Mutating a nanobody against an RRM domain-containing protein

The target is an RRM domain-containing protein from Amniota, possibly a single domain of it: MASSSGTDVIQVTNVSPSASSEQMRTLFGFLGKIEELRLFPPDDSPLPVSSRVCFVKFHDPDSAVVAQHLTNTVFVDRALIVVPYAEVKQPTRVVVHKTAFES

Starting nanobody (VHH), numbered sequentially along the chain: QVQLVESGGGLVQAGGSLRLSCAASGSISNVLLMGWYRQAPGKQRELVATIFKNGKTSYADSVKGRFTISRDNAKNTVYLQMNSLKPEDTAVYYCRHVYLGGGWIVSYWGQGTQVTVSS

All structures and binding effects described here are computed, not measured.

Candidate 1. Applied to the starting binder, R96L is predicted to be detrimental to binding. The mutation replaces a charged CDR3 side chain with a hydrophobic one. Neither version can be placed reliably on the target, so no contact explains the loss. The starting design remains the incumbent.

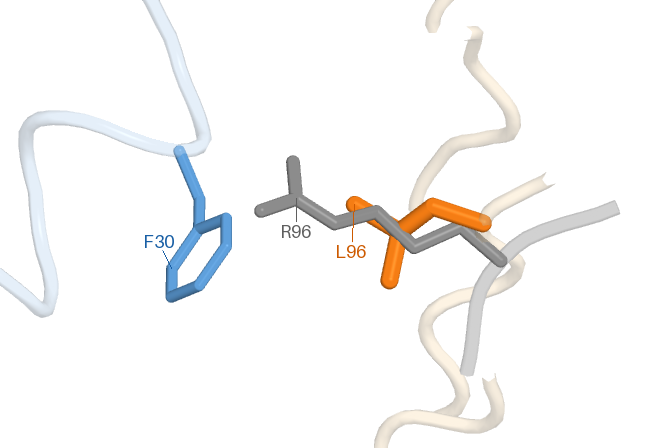
R96L near target F30, with the old side chain in gray, the new one in orange and target residues in blue. The close-ups each come from a single predicted structure, whose polar contacts are dashed; the description keeps to bonds found in a majority of the models.

Candidate 2. Predicted affinity after S58Y: reduced. A small polar residue in CDR2 becomes a large aromatic one, but the binding mode is uncertain both before and after, leaving the cause unknown. S58 stays.

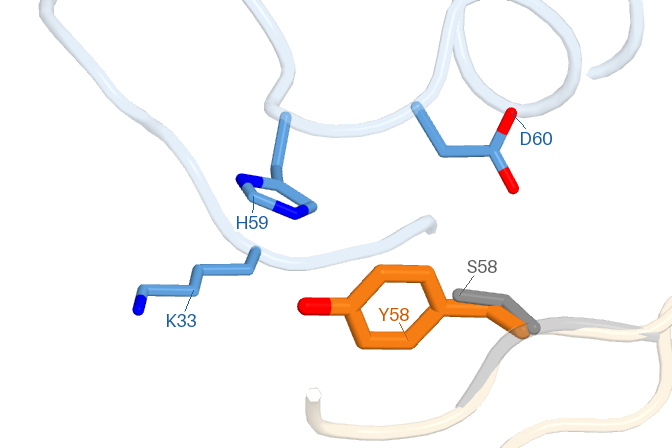
S58Y near target K33, H59 and D60, with the old binder laid onto the new pose.

Candidate 3. With T50P, predicted binding improves. The model now settles on a definite arrangement, in which P50 of CDR2 rests against L31 on a target helix. Proline's nonpolar ring plausibly suits this leucine better than threonine's hydroxyl does, and it may also stiffen the start of CDR2. This candidate becomes the incumbent.

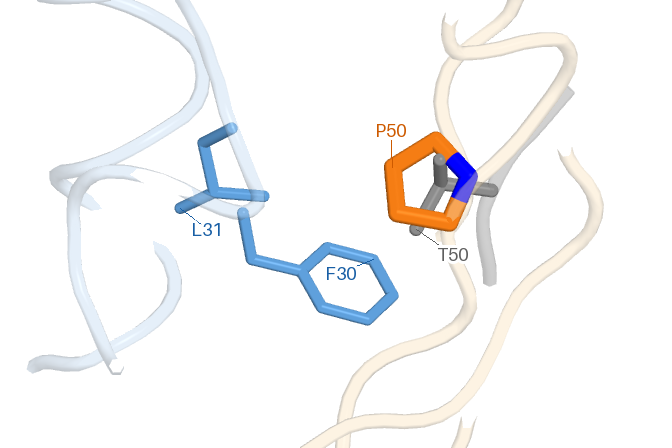
T50P with target F30 and L31.

Candidate 4. If M34A is introduced, the computed verdict for binding is improvement. Position 34 in CDR1 only grazes target F30, whether it holds methionine or alanine. The gain has no new contact behind it, though the shorter side chain may let neighboring binder residues settle more comfortably. M34A is carried forward alongside T50P.

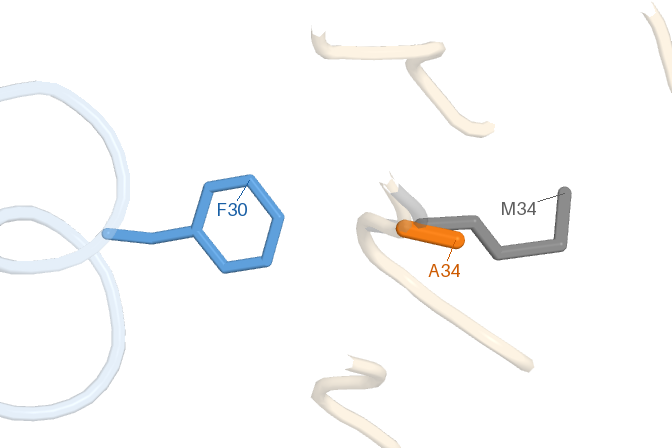
M34A with target F30.

Candidate 5. G35Y is predicted to be severely detrimental to binding. In the incumbent, G35 of CDR1 lies at the margin of target F30, and with tyrosine there the complex can no longer be modelled with confidence. A likely reading is that the missing side chain of glycine leaves room that a bulky ring would obstruct. G35 is kept.

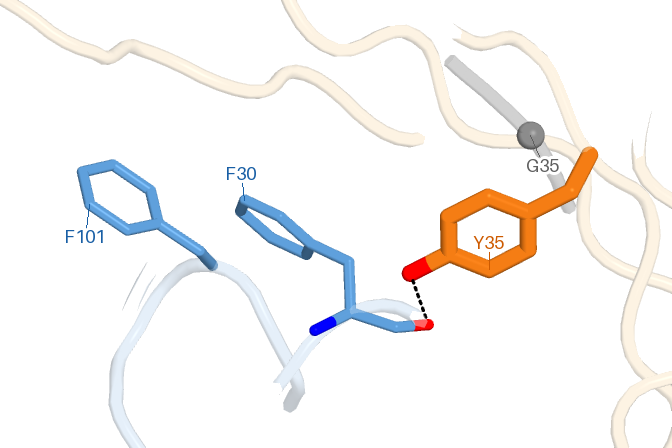
G35Y with target F30 and F101.

Candidate 6. Expected affinity after N54L: improved. N54 in CDR2 makes only a glancing contact with target H69, whereas L54 lies against N72 in the strand beyond that helix. Although N72 is polar, leucine may cover the carbon portion of its side chain and so extend the interface. N54L joins the incumbent.

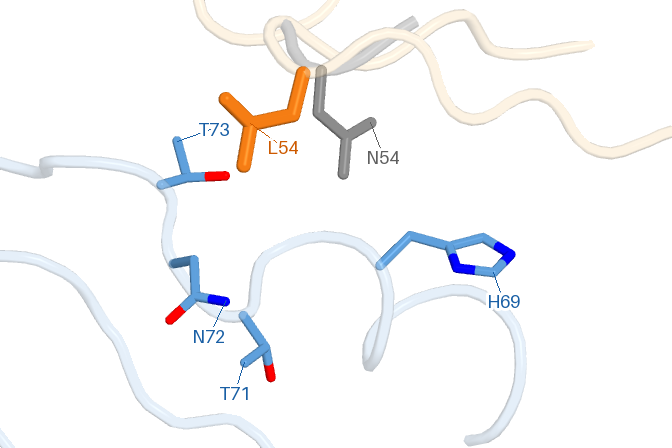
N54L with target H69, T71, N72 and T73.

Candidate 7. With L33R, predicted binding weakens sharply. L33 in CDR1 nestles against target F30 and L31. Arginine retains only F30, and the nanobody sits differently on the target. Burying a charge against these hydrophobic helix residues is probably too costly. The mutation is dropped.

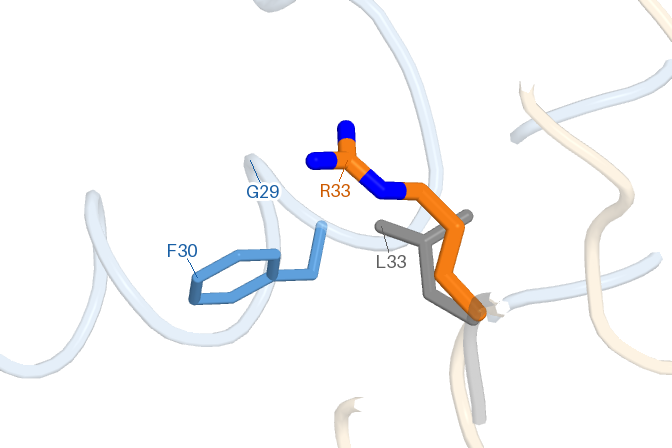
L33R near target G29 and F30, with the old binder laid onto the new pose.

Candidate 8. If S58G is introduced, the predicted verdict is major impairment. The binder's S58 leans on target V66, while glycine makes no lasting contact with the target. Removing the side chain probably leaves a gap and may loosen the backbone. Tyrosine also fared worse here, albeit in the uncertain starting complex, so a small side chain seems the best fit. S58 stays.

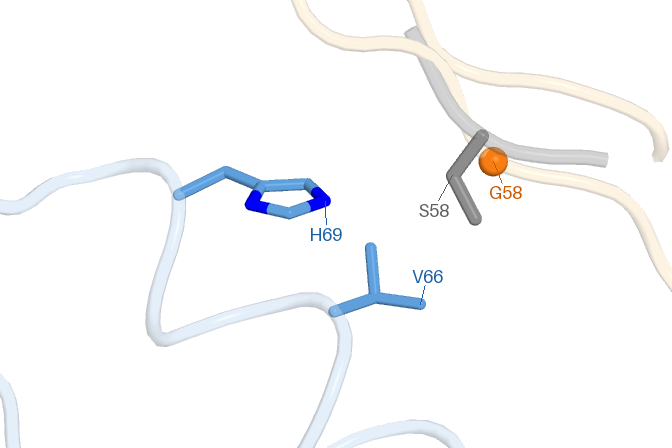
S58G with target V66 and H69.

Candidate 9. Applied to the incumbent, W104S is predicted to benefit binding. Tryptophan and serine at this CDR3 position both merely brush target Q23, but elsewhere the binder's L33 gains a contact with target L27. The effect appears indirect: shedding a large ring that contributes little may let the hydrophobic surfaces close together. W104S is carried forward.

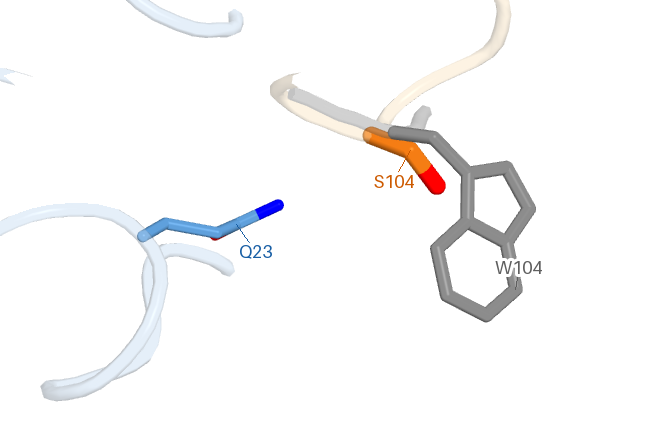
W104S with target Q23.

Candidate 10. Computed affinity after V98W: greatly reduced. V98 in CDR3 sits against target F30, and the tryptophan variant has no dependable binding mode. Both residues are hydrophobic, so size is the likely problem, with an indole ring too large for the space beside F30. V98 is retained.

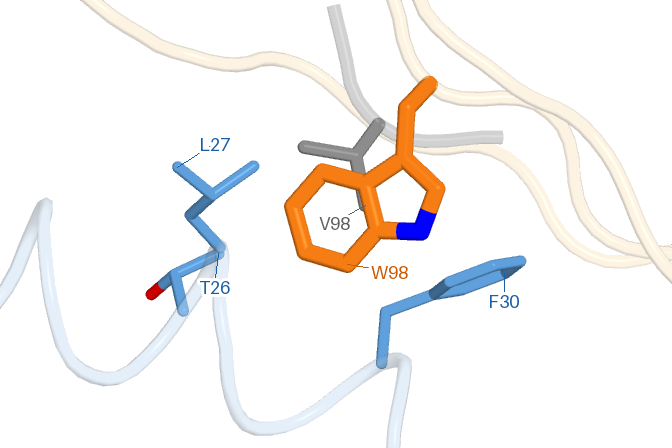
V98W with target T26, L27 and F30.

Candidate 11. With L33R, this time on the incumbent carrying W104S, predicted binding again weakens greatly. The binder's L33 now touches target L27, F30, L31 and L70. Arginine keeps only F30 and once more shifts the nanobody, reinforcing the inference that this hydrophobic patch accommodates a charge poorly. L33 stays.

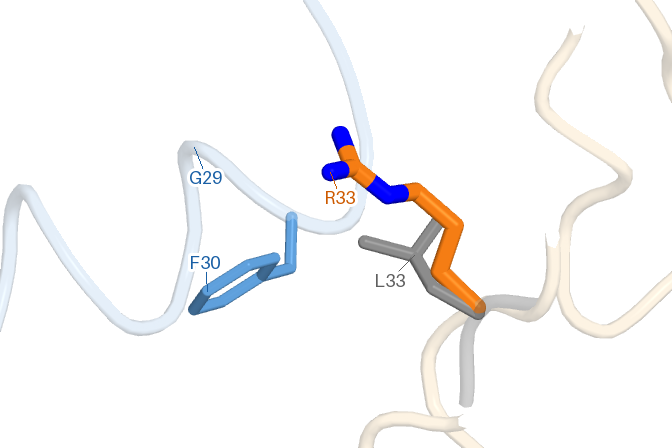
L33R on the W104S background near target G29 and F30, with the old binder laid onto the new pose.

Candidate 12. If K56R is introduced, the computed verdict is essentially no change. Lysine and arginine at this CDR2 position both lie along target H69. Each offers a long, flexible chain with a positive tip, which may make them interchangeable here. The incumbent keeps K56.

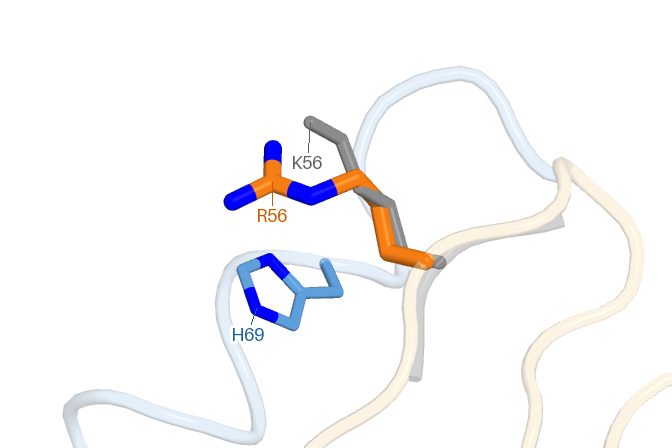
K56R with target H69.

Candidate 13. K56Y is predicted to be strongly detrimental to binding. Tyrosine still contacts target H69, so the contacts alone do not explain the drop. Since arginine is tolerated, the position may need flexibility or positive charge, neither of which tyrosine supplies. The mutation is discarded.

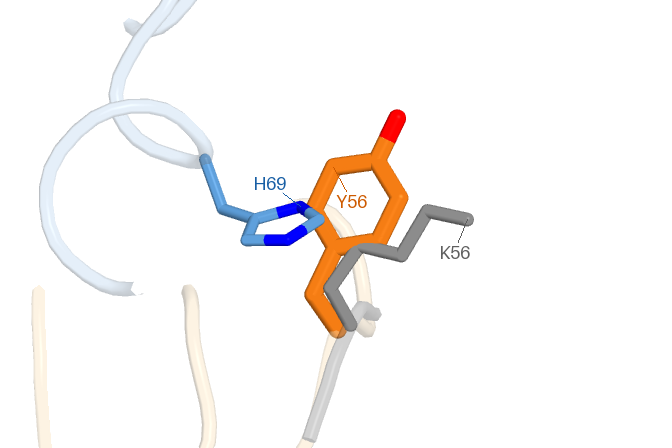
K56Y with target H69.

Candidate 14. Predicted affinity after L33I: about the same. Isoleucine preserves the contacts that leucine makes with target L27, F30, L31 and L70. The patch appears to accept either branching pattern in an aliphatic side chain of this size. With no clear gain, the incumbent keeps L33.

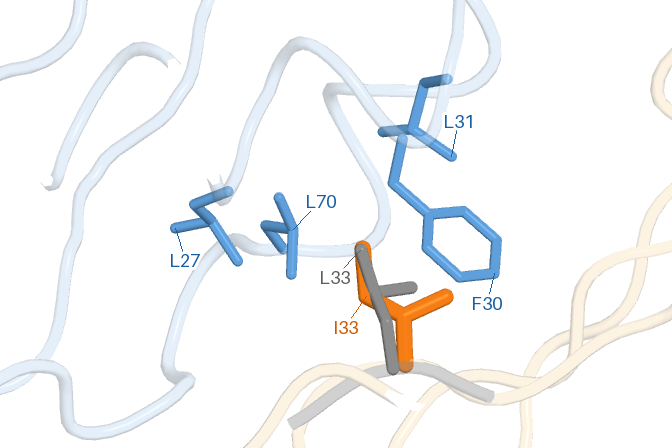
L33I with target L27, F30, L31 and L70.

Candidate 15. With L32M, modelled binding weakens. L32 in CDR1 meets target L27 and F75, and methionine keeps these while reaching T73. The binder's K53 also picks up target T73 and its L100 picks up target F75, while its L33 loses target L27. The added contacts do not yield a better design, perhaps because flexible methionine fits less snugly than branched leucine. L32 is retained.

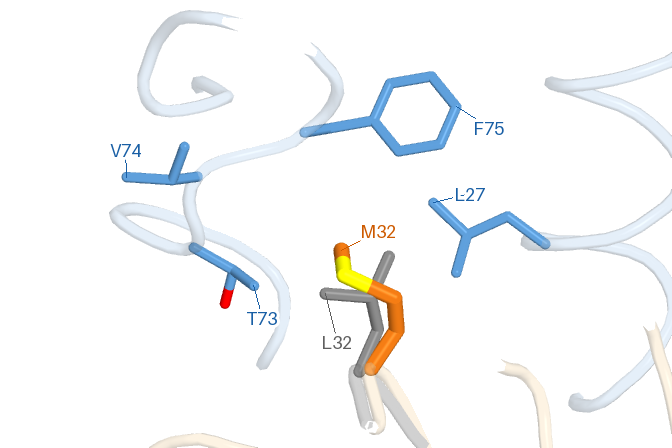
L32M with target L27, T73, V74 and F75.

Candidate 16. If G103S is introduced, binding is expected to show little or no change. Position 103 in CDR3 forms a backbone hydrogen bond to target Q23 with either residue, which likely explains why a small side chain is tolerated. The binder's L100 gains a contact with target F75, to no evident advantage. G103 stays.

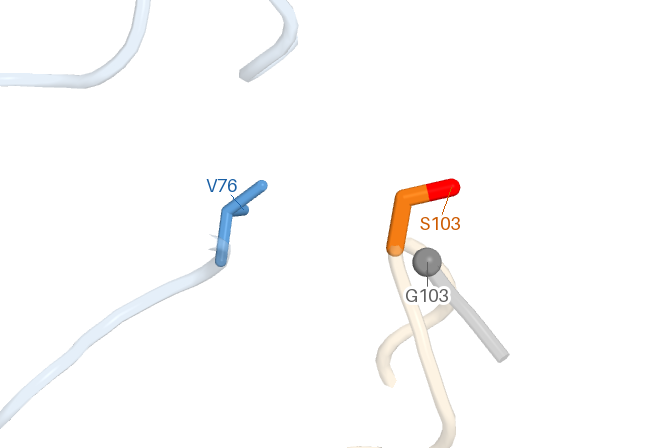
G103S with target V76.

Candidate 17. Applied to the incumbent, L33Y is predicted to be highly detrimental to binding. Leucine's fit among target L27, F30, L31 and L70 gives way to a complex that cannot be reliably modelled. With isoleucine tolerated and both arginine and tyrosine disfavored, the site seems to require a compact, wholly nonpolar residue. The mutation is not kept.

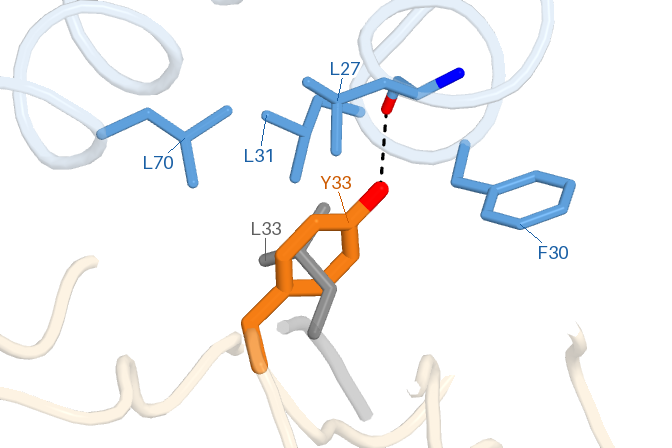
L33Y with target L27, F30, L31 and L70.

Candidate 18. Computed affinity after F52V: much reduced. F52 in CDR2 spans the target's two helices, touching L31 on one and V66, H69 and L70 on the other. With valine, the model finds no convincing placement for the nanobody. Valine is hydrophobic too, but probably too short to bridge this surface. F52 stays.

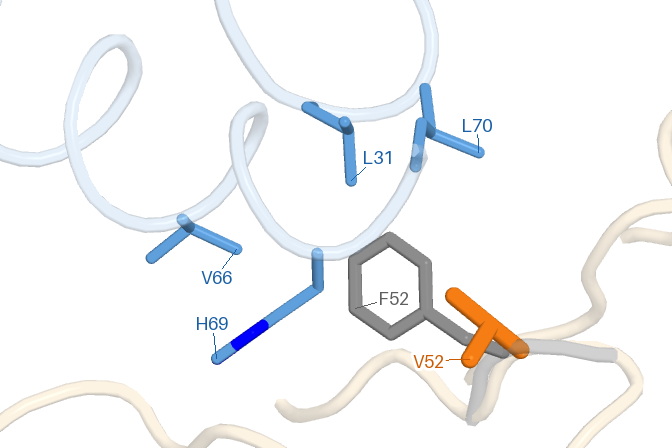
F52V with target L31, V66, H69 and L70, the variant laid onto the earlier design's pose.

Candidate 19. With L32I, predicted binding holds roughly steady. Isoleucine maintains the contacts with target L27 and F75 and adds T73, while the binder's L33 loses target L27. Those changes also accompany L32M, so they cannot by themselves explain why methionine fares worse. A branched side chain may be what matters. The incumbent stands.

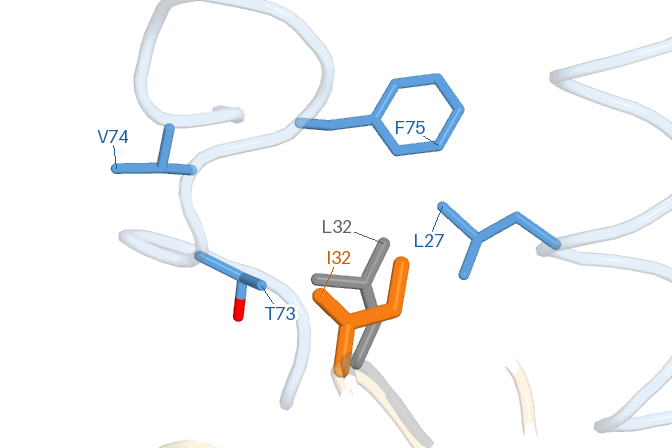
L32I with target L27, T73, V74 and F75.

The best design overall is candidate 9, carrying M34A/T50P/N54L/W104S. Its predicted binding is far better than that of the starting nanobody, and its interface is modelled with confidence.

Final sequence: QVQLVESGGGLVQAGGSLRLSCAASGSISNVLLAGWYRQAPGKQRELVAPIFKLGKTSYADSVKGRFTISRDNAKNTVYLQMNSLKPEDTAVYYCRHVYLGGGSIVSYWGQGTQVTVSS

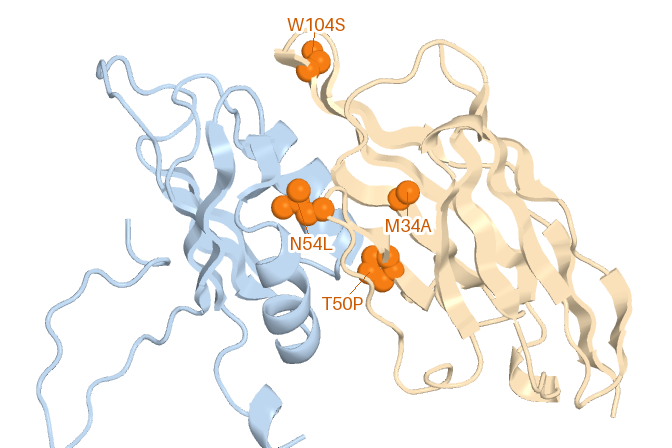
The final complex, with the target in pale blue, the binder in pale orange and the side chains that differ from the start as orange spheres.

The predictions favor a binder that covers the target's hydrophobic helical surface at L27, F30, L31, V66 and L70 with closely sized side chains. At the center, they favor leucine or isoleucine at binder position 33 and the large phenylalanine ring at 52, with proline at 50 against target L31. Target F30 is surrounded by the binder's V98, R96, L47 and Y37, the last of which also hydrogen-bonds to its backbone. Nearby, the preferred binder residues are small: alanine at 34 and glycine at 35.

Toward the edges, the models favor leucine or isoleucine at binder position 32 against target L27 and F75, leucine at 54 against N72, lysine or arginine at 56 along H69, and serine at 58 against V66. In CDR3, glycine or serine at 103 supports the backbone hydrogen bond to target Q23, and serine is preferred to tryptophan at 104. The binder's I105 contacts target Q23, T26, L27 and F75, and its L100 contacts V76, but neither position has been varied. Binder D61 lies near the like-charged target D62, a possible liability that is also untested.

The predictions argue against a charge or an aromatic ring at binder position 33, bulky rings at 35 and 98, tyrosine at 56, methionine at 32, and shrinking F52 to valine or S58 to glycine. Leucine at 96 and tyrosine at 58 are disfavored as well, though only on the evidence of the uncertain starting complex. Across these candidates, a side chain's fit to its space appears to matter more to predicted binding than extra contacts do.